The starting design is a helical minibinder of 75 residues, modelled against a bacterial cupin domain. Every structure and effect described here is computed, not measured.

Target sequence: MIVTVDVDGRADYRERLVHRDVVLDESGRPAYLNSQLWGTPEGLPVVGSGVDPEEVTLPWFPEPGGVRFRFFTFQPMSNGEESAATHVSSGDESAEPSNFLDAYDSARPGKHISDSVDFVHVLSGEVVLELERREVLLRPGDVVIMRGTWHKWRNEGTQPCTVSSVMVGAKRHTSDDQSH

Starting binder: MNVRTQMAELKRALDELAREAKGDEYLERYIEGLQELLAELMGKSSFTFDDYFAVGFIMQEISYVKYRVAKAAAQ

A model of the two together, with the target as the first chain:
């Protein structure tokens, strides 16, 4: 990975190794790969002379205005079939925002949506994007602008799918703040 | 090595961090949330993409918690 720097007022670059997390399946094969490329803190990033490039890749979810830049690789499902639990929703729209900021709520998006705008680009392979109302097959070159909505990814094909993802931390507004 | 071995290592790391975070109510709750998620994953007989994603999330969050615990101890 190339990171540009300002050295005494002149453009240069540094090479950095890409941090890669690999989750194995039950057979010891890669099931999920996450490449951490870059991240920025809450608010505006700082650039210029005398500023070392500092990457902020943690916590997983960015604070407002913060960025997380990652590649994700989704391996094919072993049986090619999966029942999404969120398809069996009760139809209850009274999902009150959790005041809970613990990590398990963030990892379990069934009732929760990350407070972010995500710029997703399919680099290789194919993936099904599952939303609450519909699903769609995505191919290389397809782009998704994820505006803080519930979603799920499924690789129902036979090849790995890699996407790039730029997640920008955002604020969420409620739709009924004026009627209360 | 497989996902079950990886989860066993994550469990050991979280248990150690929980002991080190004693007295910090925010970190205790944060670690407890990760422990609950991991316990649920470890109890499953089969895994979906969301389950593998959750394991990867815990791997990364452990590094965050380690940083927070070390910072609190230095103060």
């Amino acid at each position: 990975m190339i990171v540009t720097v300002d050295v005494d007022g002149r453009a240069d670059y540094r090479e950095r190794l890409v941090h890669r997390d690999v989750v194995l399946d039950e057979s010891g094969r890669p099931a999920y790969l996450n490449s951490q490329l870059w991240g920025t803190p809450e608010g505006l990033p700082v650039v210029g002379s005398g500023v070392d490039p500092e990457e902020v890749t943690l916590p997983w979810f960015p604070e407002p205005g913060g960025v997380r830049f990652r590649f994700f690789t989704f391996q094919p499902m072993s049986n090619g079939e999966e029942s999404a639990a969120t398809h069996v929703s009760s139809g209850d729209e009274s999902a009150e925002p959790s005041n809970f900021l613990d990590a398990y709520d963030s990892a379990r998006p069934g009732k929760h949506i990350s407070d972010s705008v995500d710029f997703v680009h399919v680099l290789s392979g194919e993936v099904v994007l599952e939303l609450e109302r519909r699903e769609v097959l995505l191919r290389p070159g397809d782009v998704v602008i994820m505006r803080g909505t519930w979603h799920k990814w499924r690789n129902e094909g036979t090849q790995p799918c890699t996407v790039s993802s730029v997640m920008v931390g955002a604020k969420r507004h409620t739709s009924d703040d004026q009627s209360h | 090595m497989n996902v079950r071995t990886q989860m066993a290592e994550l469990k050991r790391a979280l248990d150690e961090l929980a002991r080190e975070a004693k007295g910090d109510e925010y970190l205790e709750r944060y670690i407890e949330g990760l422990q609950e998620l991991l316990a649920e994953l470890m109890g499953k007989s089969s895994f979906t993409f969301d389950d593998y994603f959750a394991v990867g999330f815990i791997m990364q969050e452990i590094s965050y918690v380690k940083y927070r615990v070390a910072k609190a101890a230095a103060q």

The binder's N-terminus and first helix lie along target residues Val22 to Glu26, with hydrogen bonds to their backbone and a salt bridge from binder Arg4 to Glu26. Helix 3 supplies most of the remaining interface. Its Tyr52, Val55 and Met59 gather around target Val23, while Phe53, Phe57, Gln60, Glu61 and Tyr64 meet the target loop from Leu58 to Phe61. This design is the first reference, and any mutant that improves on the reference replaces it.

Tried E61A; binding to the target holds steady, per model. Glu61, in helix 3, hydrogen bonds to the backbone of target Trp60. Alanine cannot do this and only grazes target Leu58, and binder Phe57 also loses contact with target Phe61. Both interactions seem dispensable here, and the reference is unchanged.

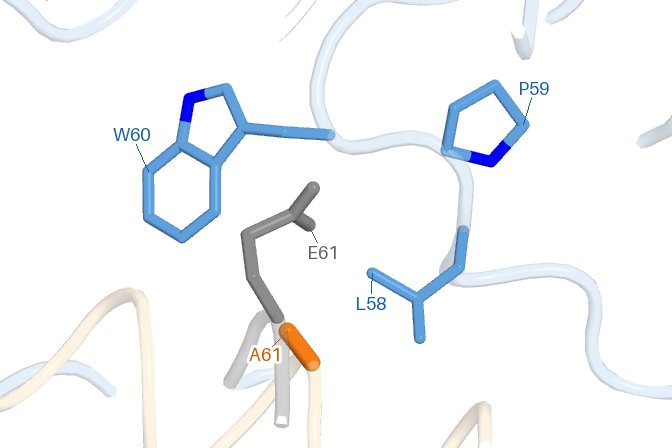
E61A near target Leu58, Pro59 and Trp60, with the old side chain in gray, the new one in orange and target residues in blue. Each close-up shows one of several predicted models, with close polar atoms joined by dashes; the text goes by what most predictions agree on, which may be fewer bonds.

My guess from the model is that R29E leaves binding about unchanged. Arg29, in helix 2, has no consistent target contact, and glutamate just brushes target Pro109. The pose shifts, bringing binder Tyr30, Ala54 and Phe57 against target Arg108, Phe100 and Tyr104, respectively. These additions bring no net benefit, so Arg29 stays.

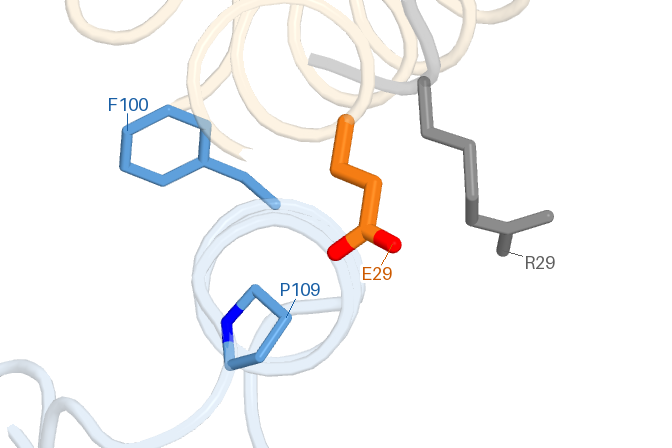
R29E with target Phe100 and Pro109.

The N2L mutation compromises predicted affinity for the target. Asn2, in the N-terminal loop, rests against target Glu26 and hydrogen bonds to its backbone. Leucine has no polar side-chain group and only skims target Leu24, Asp25 and Gly28. The binder moves, picking up contacts elsewhere but losing the packing of Gln6 on target Leu24 and Phe47 on target Glu26. Asparagine probably helps register this end of the binder, and it is kept.

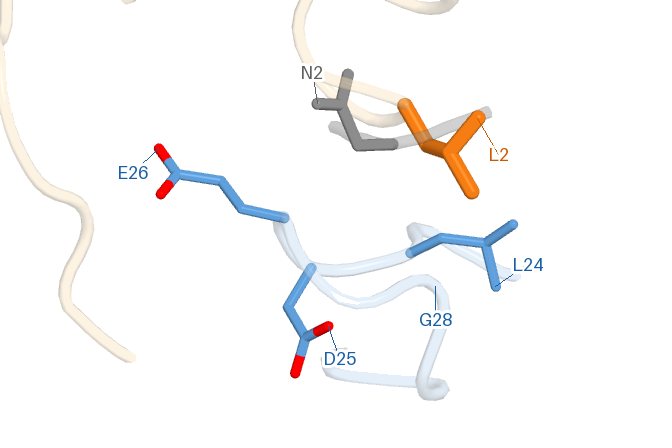
N2L beside target Leu24, Asp25, Glu26 and Gly28.

In this model, Y64S appears to leave the binder no better or worse at binding the target. Tyr64, late in helix 3, covers target Leu58 and Pro59. In a shifted pose, serine touches Leu58 and hydrogen bonds to target Thr57. Binder Phe57 leaves target Phe61, while Met59 gains target Asp21 and Val22. The new contacts may offset the missing ring, but the reference stands.

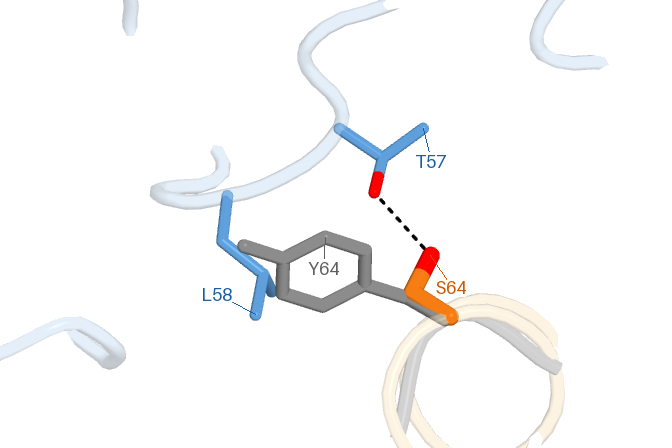
Y64S with target Thr57 and Leu58, the old binder superimposed on the new pose.

Tried D50I; binding drops sharply, per model. Asp50, early in helix 3, makes only glancing contact with target Lys152. The isoleucine mutant cannot be placed on the target with confidence, so there are no new contacts to interpret. A negative charge near the lysine may matter more than the light contact suggests, or a branched hydrophobic residue may suit the start of this helix poorly. Asp50 stays.

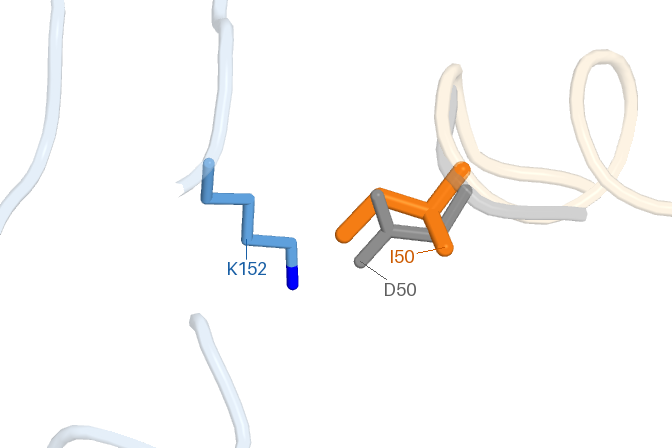
D50I near target Lys152, the mutant overlaid on the earlier design's pose.

My reading of the model is that F53L leaves binding much as it was. Phe53, in helix 3, sits against target Tyr32 and Trp60. Leucine keeps Tyr32 and trades Trp60 for Phe74, while binder Phe49 gains target Trp153. This aromatic patch seems to accept an aliphatic partner as readily as a ring. With no gain, Phe53 remains.

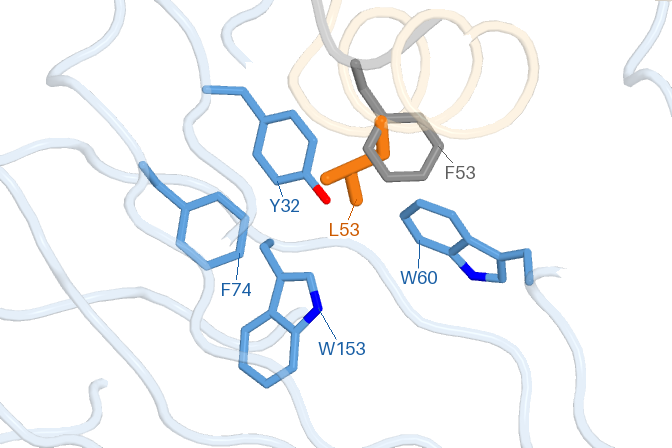
F53L among target Tyr32, Trp60, Phe74 and Trp153.

The Y64Q mutation lowers predicted affinity. Glutamine gives up the tyrosine's packing on target Leu58 and Pro59 and touches Thr57 without the hydrogen bond that serine made. The pose shifts, separating binder Phe57 from target Phe61 and breaking the bond from binder Glu61 to target Trp60. E61A lost both without penalty, so a likelier explanation is that glutamine compensates for the ring less well than serine does. Tyr64 is retained.

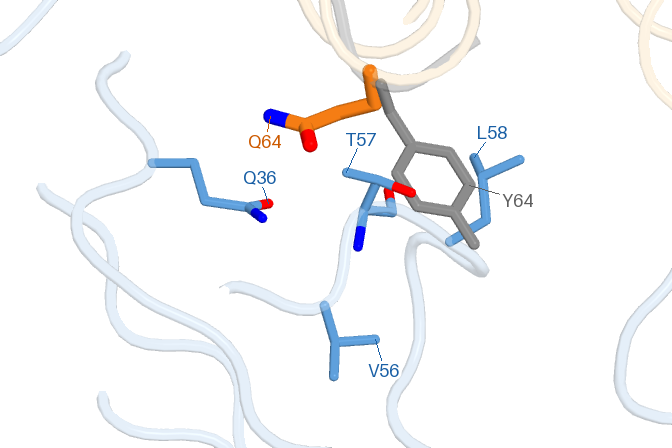
Y64Q with target Gln36, Val56, Thr57 and Leu58, the old binder superimposed on the new pose.

In this model, Y30M appears to leave the binder better at binding the target. Tyr30, in helix 2, is only just in reach of target Pro59, and methionine has no persistent target contact. The pose shifts, perhaps because a flexible side chain lets the binder settle differently, but the contacts do not explain the gain. Y30M becomes the reference.

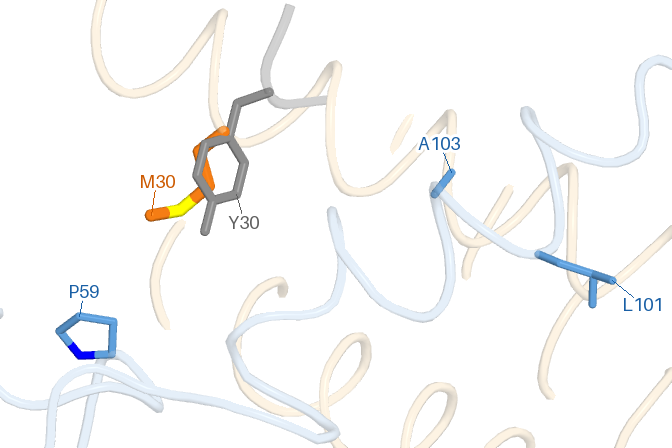
Y30M with target Pro59, Leu101 and Ala103.

Tried S63R; binding to the target rises, per model. Ser63, in helix 3, scarcely reaches target Leu58. The long, positively charged arginine forms a salt bridge with target Asp21, on the strand the binder already contacts. Reaching a polar partner that serine could not is a plausible source of the gain. The reference is now Y30M+S63R.

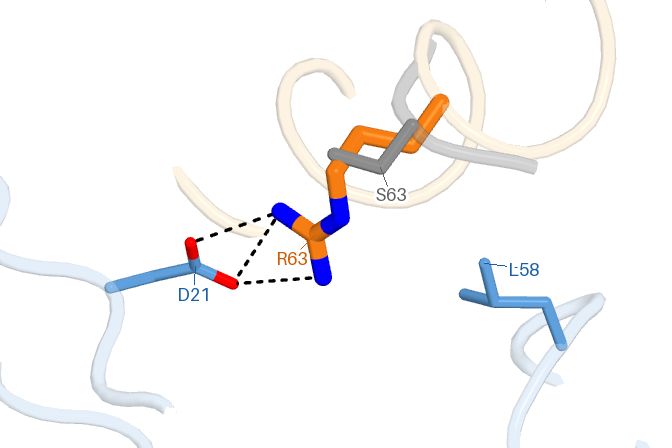
S63R with target Asp21 and Leu58.

Going by the model, my guess is that F47Y makes little difference to binding. Phe47, in the loop before helix 3, lies against target Glu26, and tyrosine does the same. The shared ring appears to do the work, with the added hydroxyl finding no hydrogen bond across the interface. The mutation is not carried forward.

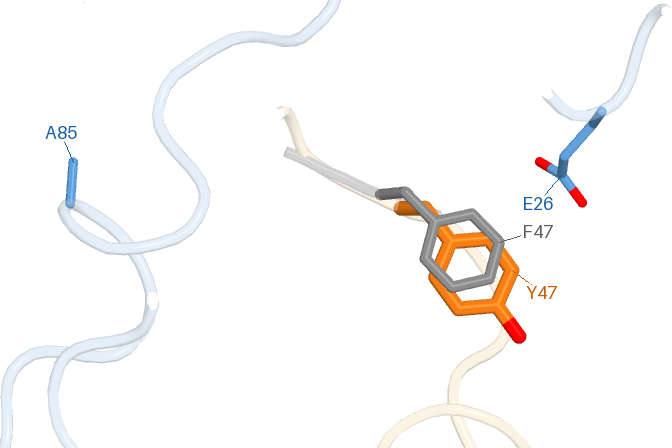
F47Y with target Glu26 and Ala85.

The S45E mutation spares predicted affinity for the target. Ser45 lies in the same loop and is at the very edge of contact with target Glu26, as is its replacement. Two glutamates could repel, but these are probably too loosely associated for that to matter. Ser45 stays.

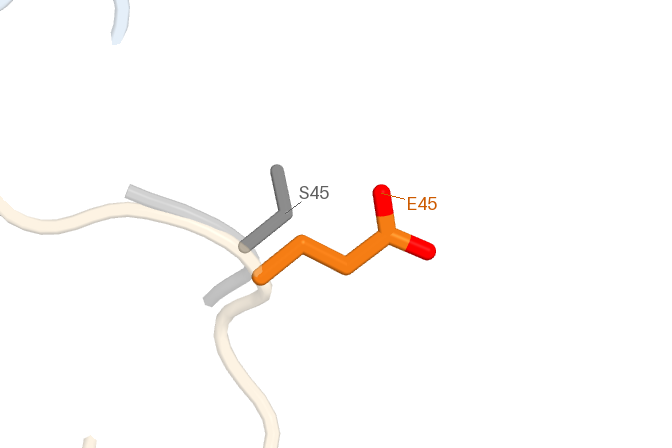
S45E, with no target residue near enough to be drawn.

In this model, V55Y appears to leave the binder far worse at binding the target. Val55, in helix 3, sits on target Val23. Tyrosine still touches Val23, but the pose shifts. Although binder Phe49 gains target Phe72, Met1 comes off target Leu24, and Asn2 loses both its packing and its hydrogen bond at target Glu26. The ring is probably too bulky for this spot and levers the N-terminus away. Val55 is kept.

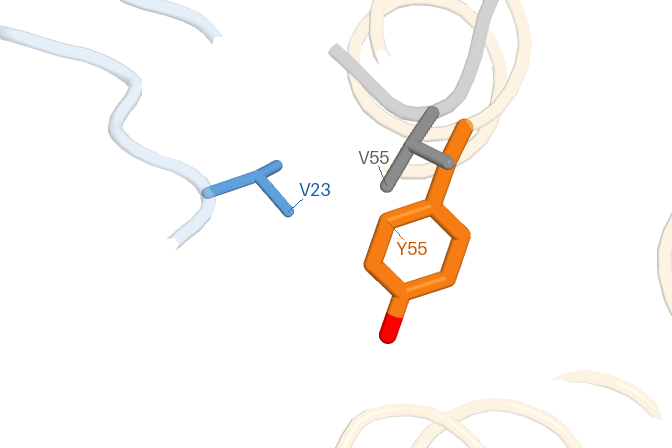
V55Y beside target Val23.

Tried Q60T; predicted binding rises. In the current reference, Gln60 of helix 3 leans on target Trp60 and hydrogen bonds to target Asn34. Threonine keeps the Trp60 contact and bonds to target Gln36, the partner glutamine had at the start. Binder Arg63 gives up its salt bridge with target Asp21 and settles against target Leu58, so that bridge is not essential. The shorter polar side chain may allow a closer fit. The reference becomes Y30M+S63R+Q60T.

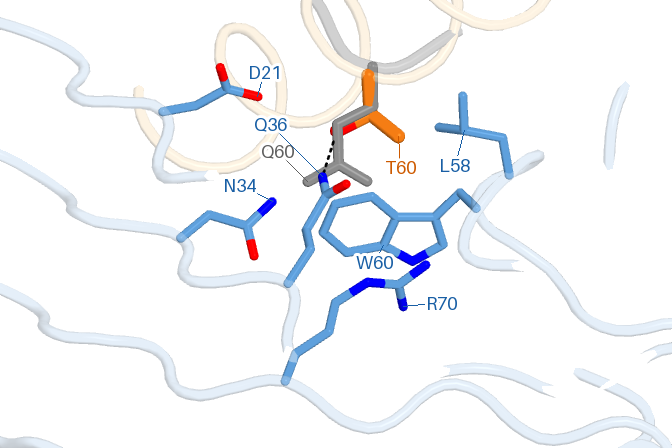
Q60T with target Asp21, Asn34, Gln36, Leu58, Trp60 and Arg70.

From the prediction, my guess is that V3L leaves binding essentially unchanged. Val3, in helix 1, contacts target Asp25 and Glu26 and shares a backbone-to-backbone hydrogen bond with Asp25. Leucine preserves all of this, as suits an interaction made partly by the main chain. Binder Asp50 loses its packing against target Lys152 at no evident cost. Val3 remains.

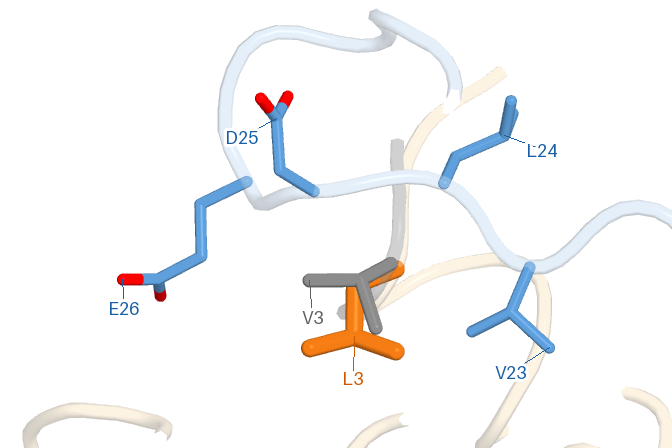
V3L alongside target Val23, Leu24, Asp25 and Glu26.

The E61L mutation severely compromises predicted affinity. In this reference, Glu61 lies against target Pro59 and Trp60 and bonds to the Trp60 backbone. Leucine instead meets target Phe100 in a shifted pose. New contacts form, but binder Asp50 loses its salt bridge to target Lys152 and binder Arg63 its hydrogen bond to target His19. Alanine was tolerated here, albeit in the starting design, so the missing glutamate bond alone is an unlikely cause. The larger hydrophobic side chain may draw the binder into a poorer position. Glu61 stays.

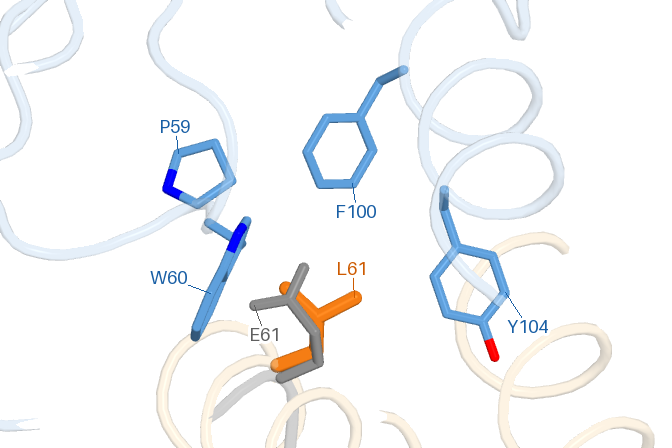
E61L with target Pro59, Trp60, Phe100 and Tyr104.

The best design is Y30M+S63R+Q60T, which has a confidently modelled interface and is predicted to bind far better than the starting design.

Final binder: MNVRTQMAELKRALDELAREAKGDEYLERMIEGLQELLAELMGKSSFTFDDYFAVGFIMTEIRYVKYRVAKAAAQ

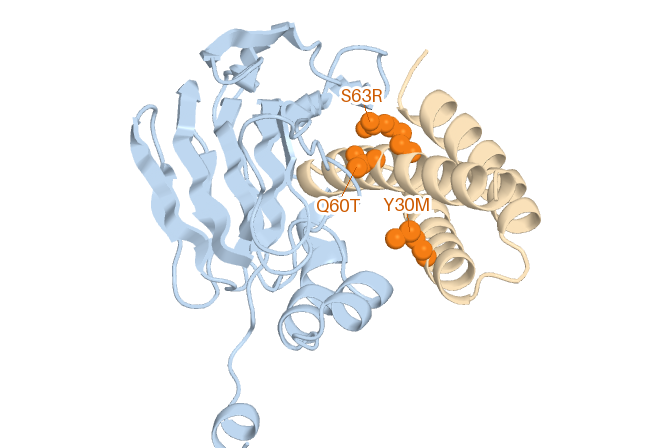
The whole final complex, with the target in pale blue, the binder in pale orange and the side chains that differ from the start as orange spheres.

The predictions favor a binder that holds both the target's Val22 to Glu26 stretch and its Leu58 to Phe61 loop. On the first, binder Asn2, Val3 and Gln6 hydrogen bond to the target backbone and Arg4 pairs with Glu26. Position 2 is better polar than hydrophobic, whereas position 3 takes valine or leucine. Target Val23 suits a compact hydrophobic residue at binder position 55, flanked by Tyr52 and Met59.

Around target Tyr32, Phe74 and Trp60, the favored surface is hydrophobic, with Phe49, Phe57 and either phenylalanine or leucine at binder position 53. Polar contacts complete helix 3: Asp50 pairs with target Lys152, the short Thr60 bonds to target Gln36, and the long Arg63 bonds to target His19 and Gln36. Position 61 accepts glutamate or alanine, and position 64 tyrosine or serine. Methionine is preferred to tyrosine at 30 for reasons that remain unclear, while positions 29, 45 and 47 tolerate the changes tried. The predictions argue most strongly against isoleucine at 50, tyrosine at 55 and leucine at 61, and also against leucine at 2 and glutamine at 64.